Designing a minibinder against a DUF2505 domain-containing protein from Micrococcales

Target sequence: MHLHHEQTLPLDVTAAGRLLSDADFVAHRASATGARVDDALVTGSPDSSFTVTVRRSVPSDQIPAQARAFVGDRLEIRQVEAWEPQSGDRRTGTVVLEITGTPVRLTGTLLLEASPDGAVLRYDGELKASVPLFGAAIEKSAAEQIVRTITLEKDATAAWIERHNLGDA

Starting binder sequence: NSKEELEAMLMEALEFILEAVEDEEEAEEFIEAFLEALSGADDEEDLKKLVRNAKIAAKILYLINAMRRLHESLARNRRRRRRRRRR

This is the structural model for those sequences.
Amino acid sequence: MHLHHEQTLPLDVTAAGRLLSDADFVAHRASATGARVDDALVTGSPDSSFTVTVRRSVPSDQIPAQARAFVGDRLEIRQVEAWEPQSGDRRTGTVVLEITGTPVRLTGTLLLEASPDGAVLRYDGELKASVPLFGAAIEKSAAEQIVRTITLEKDATAAWIERHNLGDA
Amino acid sequence: NSKEELEAMLMEALEFILEAVEDEEEAEEFIEAFLEALSGADDEEDLKKLVRNAKIAAKILYLINAMRRLHESLARNRRRRRRRRRR
């Protein structure tokens, strides 16, 4: 299933790269859906290439004992963004998101482009649930939830920018 | 496993998924896929594959719905905080 989303940012491409590589921001955005953030790591630098790694899980108190016998003790999501160095007024990257221990994978490209009022962050990619017989139903449900997650993450990004007065630069 | 045992395991997995999936349209889509898969199952090996895949689907759908519940809970708390600030 194909997915696309974008967000306008009141930051130029250079400033947006600094935001996206800020470890405190990465943790803030990752927590936007209420999931427990187990890891939120940034390696590299916005002045070169950087990688963002996030691991999130459903809090263990949200998995009742009866369900644990069926689904296990931990429901975890892993996400990695790999950003190339900025080139002019553009920055590109890749993203992979996986539900740990399942054949559900979201893969895509990230693009940060200049706009008159700052920059636009774009995502374009594919959601696959390689589960025979159930893949289409799972992909539909997962895509709907991903859209909800993206909306919360966009709101968290906008709130962070406002709270830290980044848009005035 | 006998055919009867595999069918019982499938019904258990289906019941678990239906308890985990709160949205009626999502539940109906899963039931439709499940019934199509069951009608196409000709032998014990087909049923074993269906049991395995249904269990995988159950874990995934449980995670999706758990995340949805967390999202909805967070949105309710934001609305309550805004109302308190106005008073």

All structures and effects described here come from computational predictions assessed at the binding interface, and none has been measured.

What does A33->Y + R68->N do to the starting binder, our initial baseline? The mutant is predicted to bind worse. In the binder's second helix, A33 only grazes the target's L133 and F134, and tyrosine lies against A137 instead. In the third helix, asparagine replaces a like-charge encounter with the target's R148 with a hydrogen bond. That looks favorable, so suspicion falls on the bulky tyrosine, though neither substitution is tested alone.

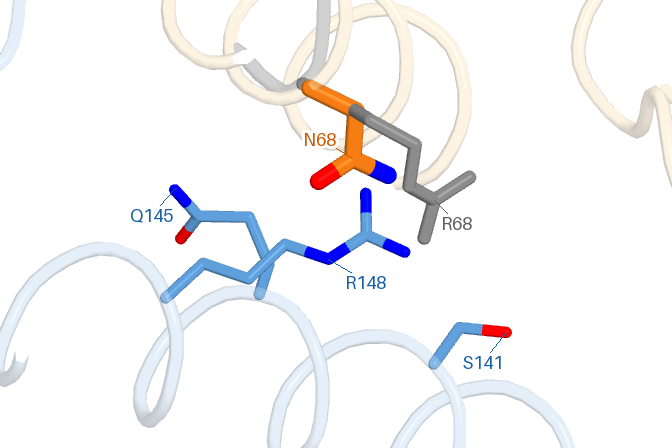
R68->N beside target S141, Q145 and R148, with the old side chain gray, the new one orange and target residues blue. Here and below, any dashes link polar atoms that lie close in one sampled model; only those that persist from model to model count as bonds in the text.

How does A54->F + I64->V + R68->N fare? Predicted binding is about the same. Position 54 touches the target's F134 with either side chain, the shorter valine loses the target's A142, and N68 again hydrogen-bonds to R148. Since R68->N appears here without a net penalty, the tyrosine looks more suspect in the previous mutant.

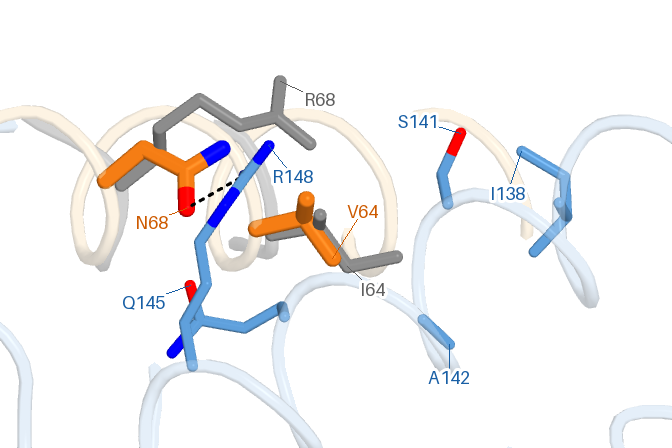
I64->V and R68->N with target S141, A142, Q145 and R148.

What about A13->G + L50->F + K59->F? This mutant is predicted to bind worse. Glycine gives up the first helix's contact from position 13 to the target's F70. F50 keeps leucine's contact with the target's F134, while F59 reaches F70 and T102 as well as V71. Glycine's tendency to loosen helices, or crowding by the rings, may outweigh that wider reach.

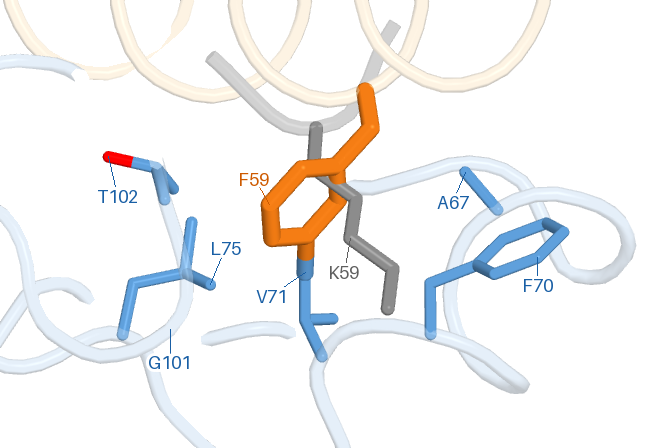
K59->F near target F70, V71 and T102.

Does Y62->W + H71->S make a difference? It leaves predicted binding essentially unchanged. Tryptophan keeps the target's A67 and V71 and exchanges L75 for P64. Serine abandons histidine's packing against the target's R148 and L152 but hydrogen-bonds to Q145. Both look like even trades.

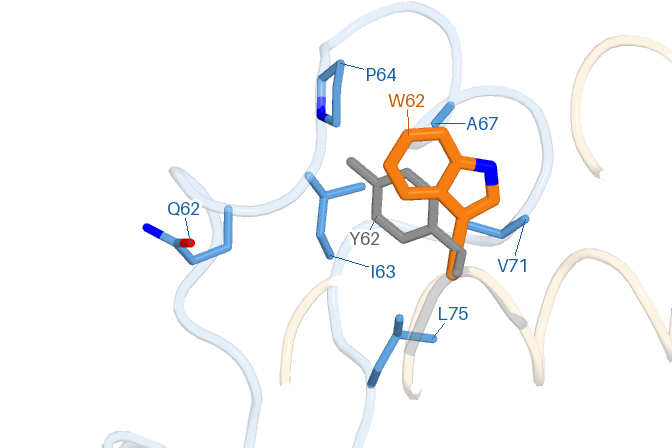
Y62->W among target P64, A67, V71 and L75.

What happens with Y62->I + L63->F + R68->G? The prediction is again level with the baseline. Isoleucine holds the target's A67 and V71, swapping L75 for F70, and F63 adds V58 to leucine's greasy patch of L75, I77 and I99. Glycine removes both the repulsion from the target's R148 and the packing against it, effects that may cancel.

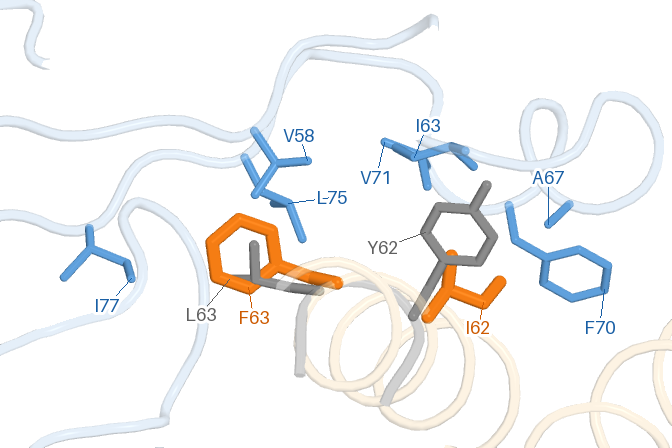
Y62->I and L63->F with target V58, A67, F70, V71, L75 and I77.

And F30->Q + A54->L + L74->Y? Binding is predicted to be worse. Binder positions 30 and 54 still touch the target's F134, while tyrosine shifts position 74 from the target's T33 to A32 and G34. Elsewhere, the binder loses its hydrogen bond from E26 to S141 and its salt bridge from E29 to K140. Polar glutamine is plausibly a poor partner for the F134 ring, but the other substitutions may contribute.

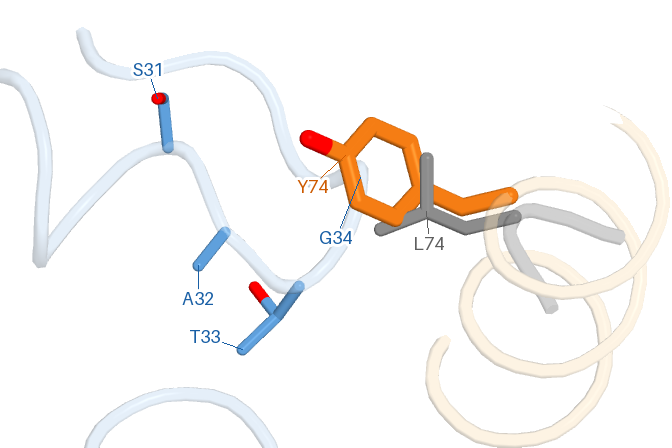
L74->Y beside target A32, T33 and G34.

Where does E29->P + F30->L + R68->H land? It is predicted to bind about as well as the baseline. Proline forfeits the salt bridge to the target's K140, leucine keeps F134 and adds A137, and histidine rests against R148 with less positive charge than arginine. The salt bridge thus seems dispensable here, and position 30 apparently accepts a hydrophobic side chain without a ring.

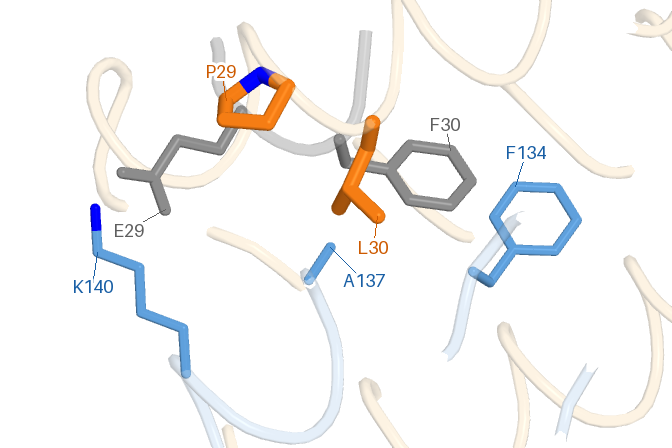
F30->L and E29->P with target F134, A137 and K140.

How does F16->L + N53->V + A54->Y compare? The model predicts worse binding. Leucine keeps the target's A67 and F70 but loses V71. Positions 53 and 54 retain their partners, P132 and F134 for valine and F134 for tyrosine, yet the binder's F34 and L50 part from F134. Tyrosine may crowd them out, although phenylalanine was tolerated at 54, so size alone is an incomplete explanation.

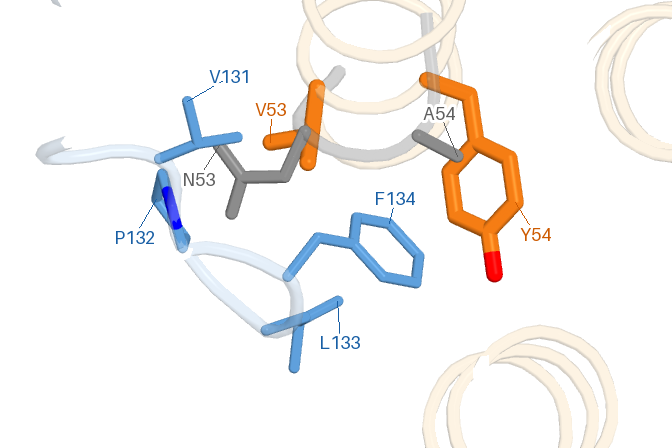
N53->V and A54->Y near target P132, L133 and F134.

What comes of A33->I + I64->L? The mutant is predicted to bind better, and it becomes the baseline. Isoleucine packs against the target's L133 and F134, which alanine only grazed and tyrosine missed, suggesting a gap suited to a medium aliphatic side chain. L64 meets the same target S141, A142 and Q145 as before. The new packing at 33 is the more visible explanation, but the leucine's shape could also help.

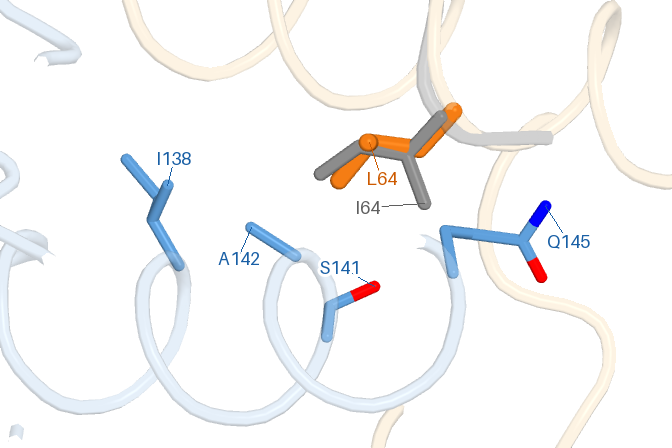
I64->L against target S141, A142 and Q145.

With those two in place, what does E26->I + L63->V + A75->E do? It too is predicted to bind better, and all three substitutions carry forward into the new baseline. Glutamate 26 hydrogen-bonded to the target's S141 but sat near the like-charged E144, whereas isoleucine packs against K140. Valine keeps the target's L75 and I99 while releasing V58 and I77, and E75 just brushes L152. Relief of repulsion is a possible cause, though the binder's D23 now approaches E144 and no substitution can be credited separately.

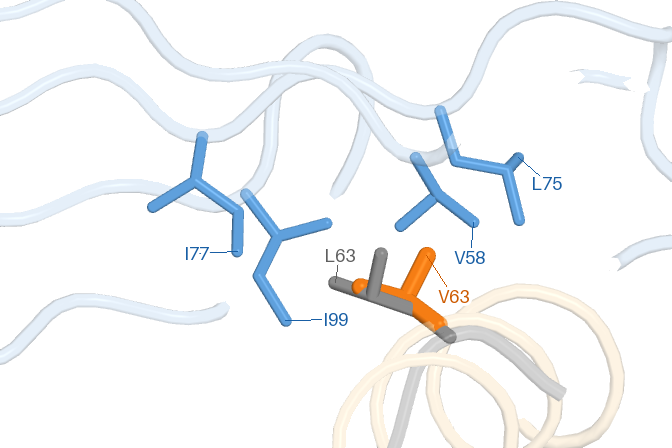
L63->V with target V58, L75, I77 and I99.

What is the effect of H71->T + R78->K? Predicted binding hardly moves. Histidine lay against the target's T33, R148, T149 and L152, of which threonine keeps only L152. Lysine forms a salt bridge with the target's D155, which arginine scarcely reached. The bridge may offset the lost packing, or both may matter little.

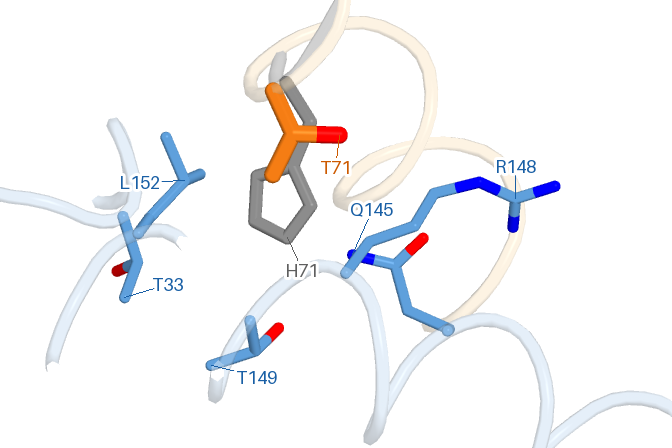
H71->T among target T33, R148, T149 and L152.

How about R69->F + L70->I + E75->Q? This combination is predicted to bind worse. F69 and Q75 make no lasting target contact, where their predecessors made only faint ones. Isoleucine keeps the target's Q62 and trades A35 for G34 and V58. These shifts explain little, though an unpartnered ring and a beta-branched residue in the helix could both be costly.

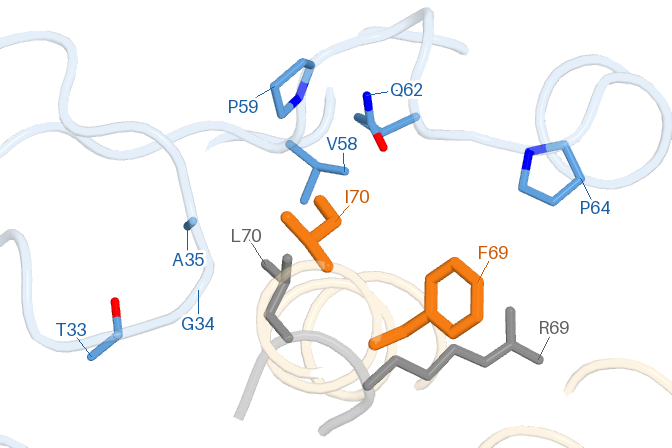
L70->I and R69->F near target G34, A35, V58 and Q62.

What follows from I26->L + I60->L? The mutant is predicted to bind far worse. Position 26 moves from the target's K140 to A137, while L60 touches the same T102, V104 and I138 as isoleucine. Nearby, the binder's A57 loses I138. The contacts hardly account for so large a drop. Position 60 may need isoleucine's exact shape in its hydrophobic site, but position 26 could be responsible too.

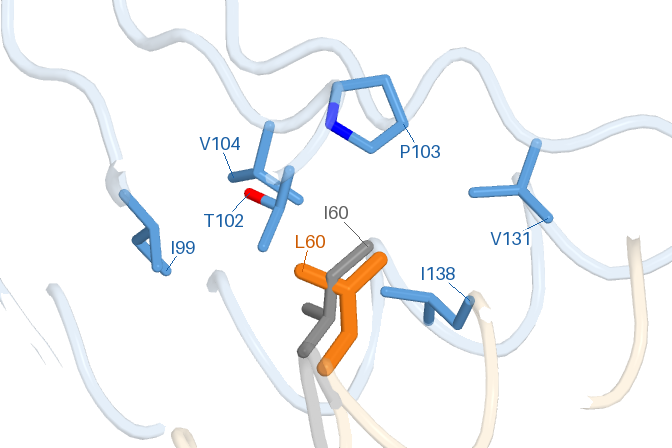
I60->L among target T102, V104 and I138.

Does H71->T + E72->Q shift anything? Predicted binding stays about level. Threonine again keeps only the target's L152, and glutamine loses glutamate's salt bridge to R148. With no new bridge to compensate this time, neither the histidine's broad packing nor the charge at 72 seems essential.

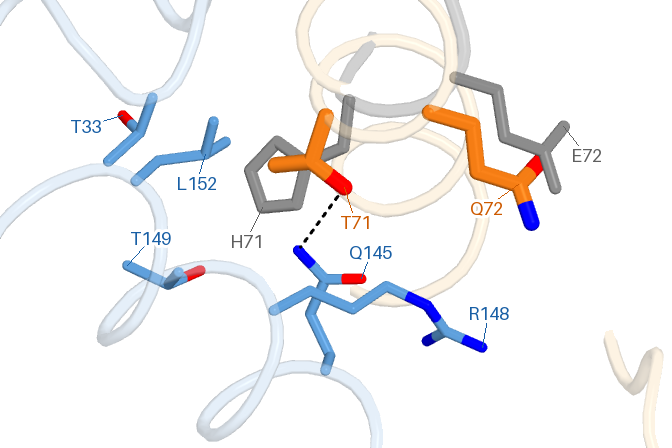
H71->T and E72->Q with target T33, R148, T149 and L152.

What does N53->R + Y62->H bring? There is no real change in predicted binding. Arginine keeps the target's P132 and F134 but drops V131, and histidine keeps P64 and A67 but drops V71. Position 62 has now taken tryptophan, isoleucine and histidine in neutral mutants, which suggests a forgiving site.

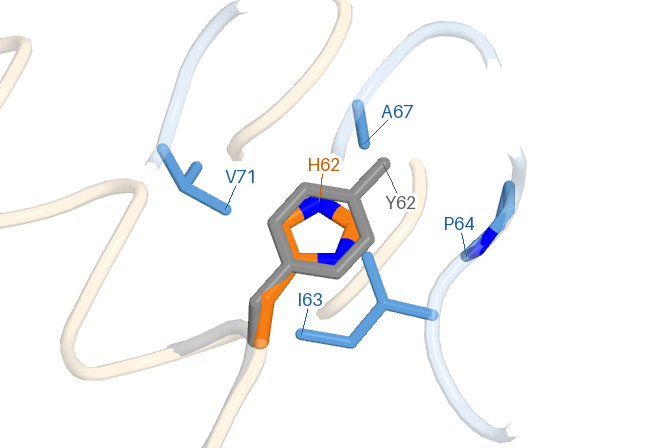
Y62->H beside target P64, A67 and V71.

How does L64->V + L70->A turn out? It is predicted to bind much like the baseline. Valine retains the target's A142 and Q145 but not S141, and alanine touches G34 in place of A35 and Q62. Both positions appear to tolerate trimming, which hints that A33->I mattered more than I64->L in their shared gain.

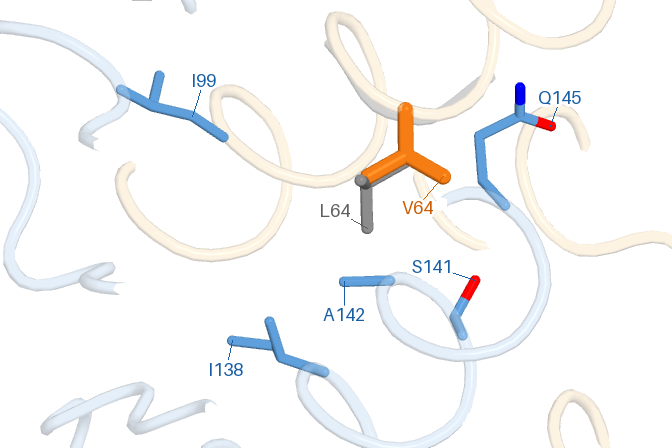
L64->V near target S141, A142 and Q145.

And what of F30->R + E72->D? The prediction is for far worse binding. Phenylalanine covered the target's F134, A137 and I138, while arginine reaches only F134. Aspartate preserves the salt bridge to the target's R148, which already seemed dispensable. The likelier cause is a charge placed against a hydrophobic patch, consistent with the earlier setback with glutamine and the tolerance of leucine at 30.

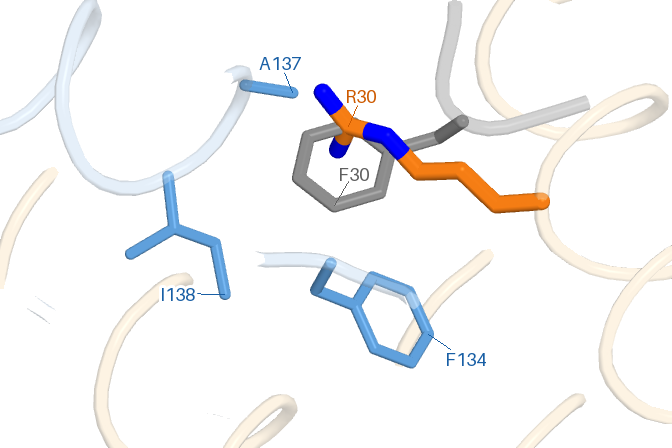
F30->R against target F134, A137 and I138.

What results from A57->F + A66->I? This mutant is predicted to bind far worse. The larger side chains keep the alanines' target partners, F134 and I138 for position 57 and V58 for 66. The binder's K59 and Y62 gain hydrogen bonds to the target backbone, but E29 loses A137 and its bridge to K140. Where alanine already touches the target, extra bulk probably forces the surfaces to readjust, though either substitution could be the cause.

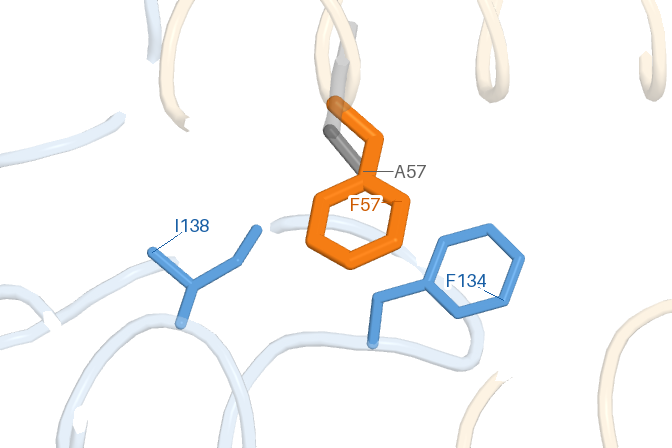
A57->F with target F134 and I138.

The best design overall carries E26->I + A33->I + L63->V + I64->L + A75->E. It is predicted to bind better than the starting binder, with a confidently modelled interface.

Its sequence: NSKEELEAMLMEALEFILEAVEDEEIAEEFIEIFLEALSGADDEEDLKKLVRNAKIAAKILYVLNAMRRLHESLERNRRRRRRRRRR

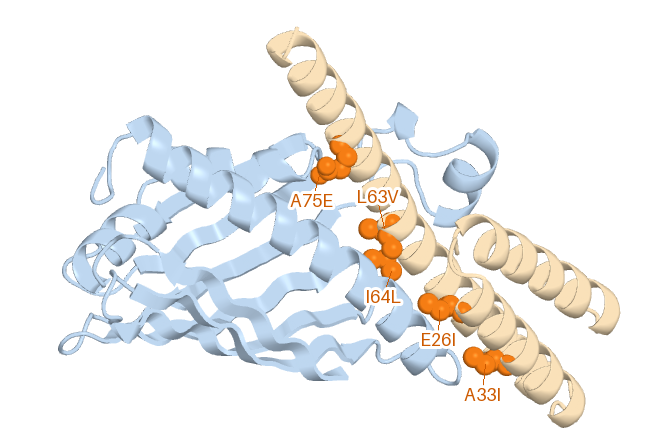
The whole final complex, with the target pale blue, the binder pale orange and side chains that differ from the start as orange spheres.

So what does this target want from a binder? The predictions favor close hydrophobic packing around the target's L133, F134 and I138. On the binder, that means phenylalanine or leucine at 30, isoleucine at 33 and 60, and alanine at 57. The binder's F16 and Y62 cover the target's helical stretch around A67, while V63 meets L75 and I99 and alanine at 66 meets V58. Isoleucine at 26, facing the target's K140, is also part of the favored design. Because substitutions came in groups, these assignments remain inferences.

The predictions are more permissive at binder positions 62, 64, 68 and 71, and individual salt bridges seem to count for little. They argue against polar or charged residues at 30, tyrosine at 33 and enlarging 57 and 66 together. They also disfavor swapping the isoleucines at 26 and 60 together for leucine, a reminder that similar chemistry does not guarantee a similar fit.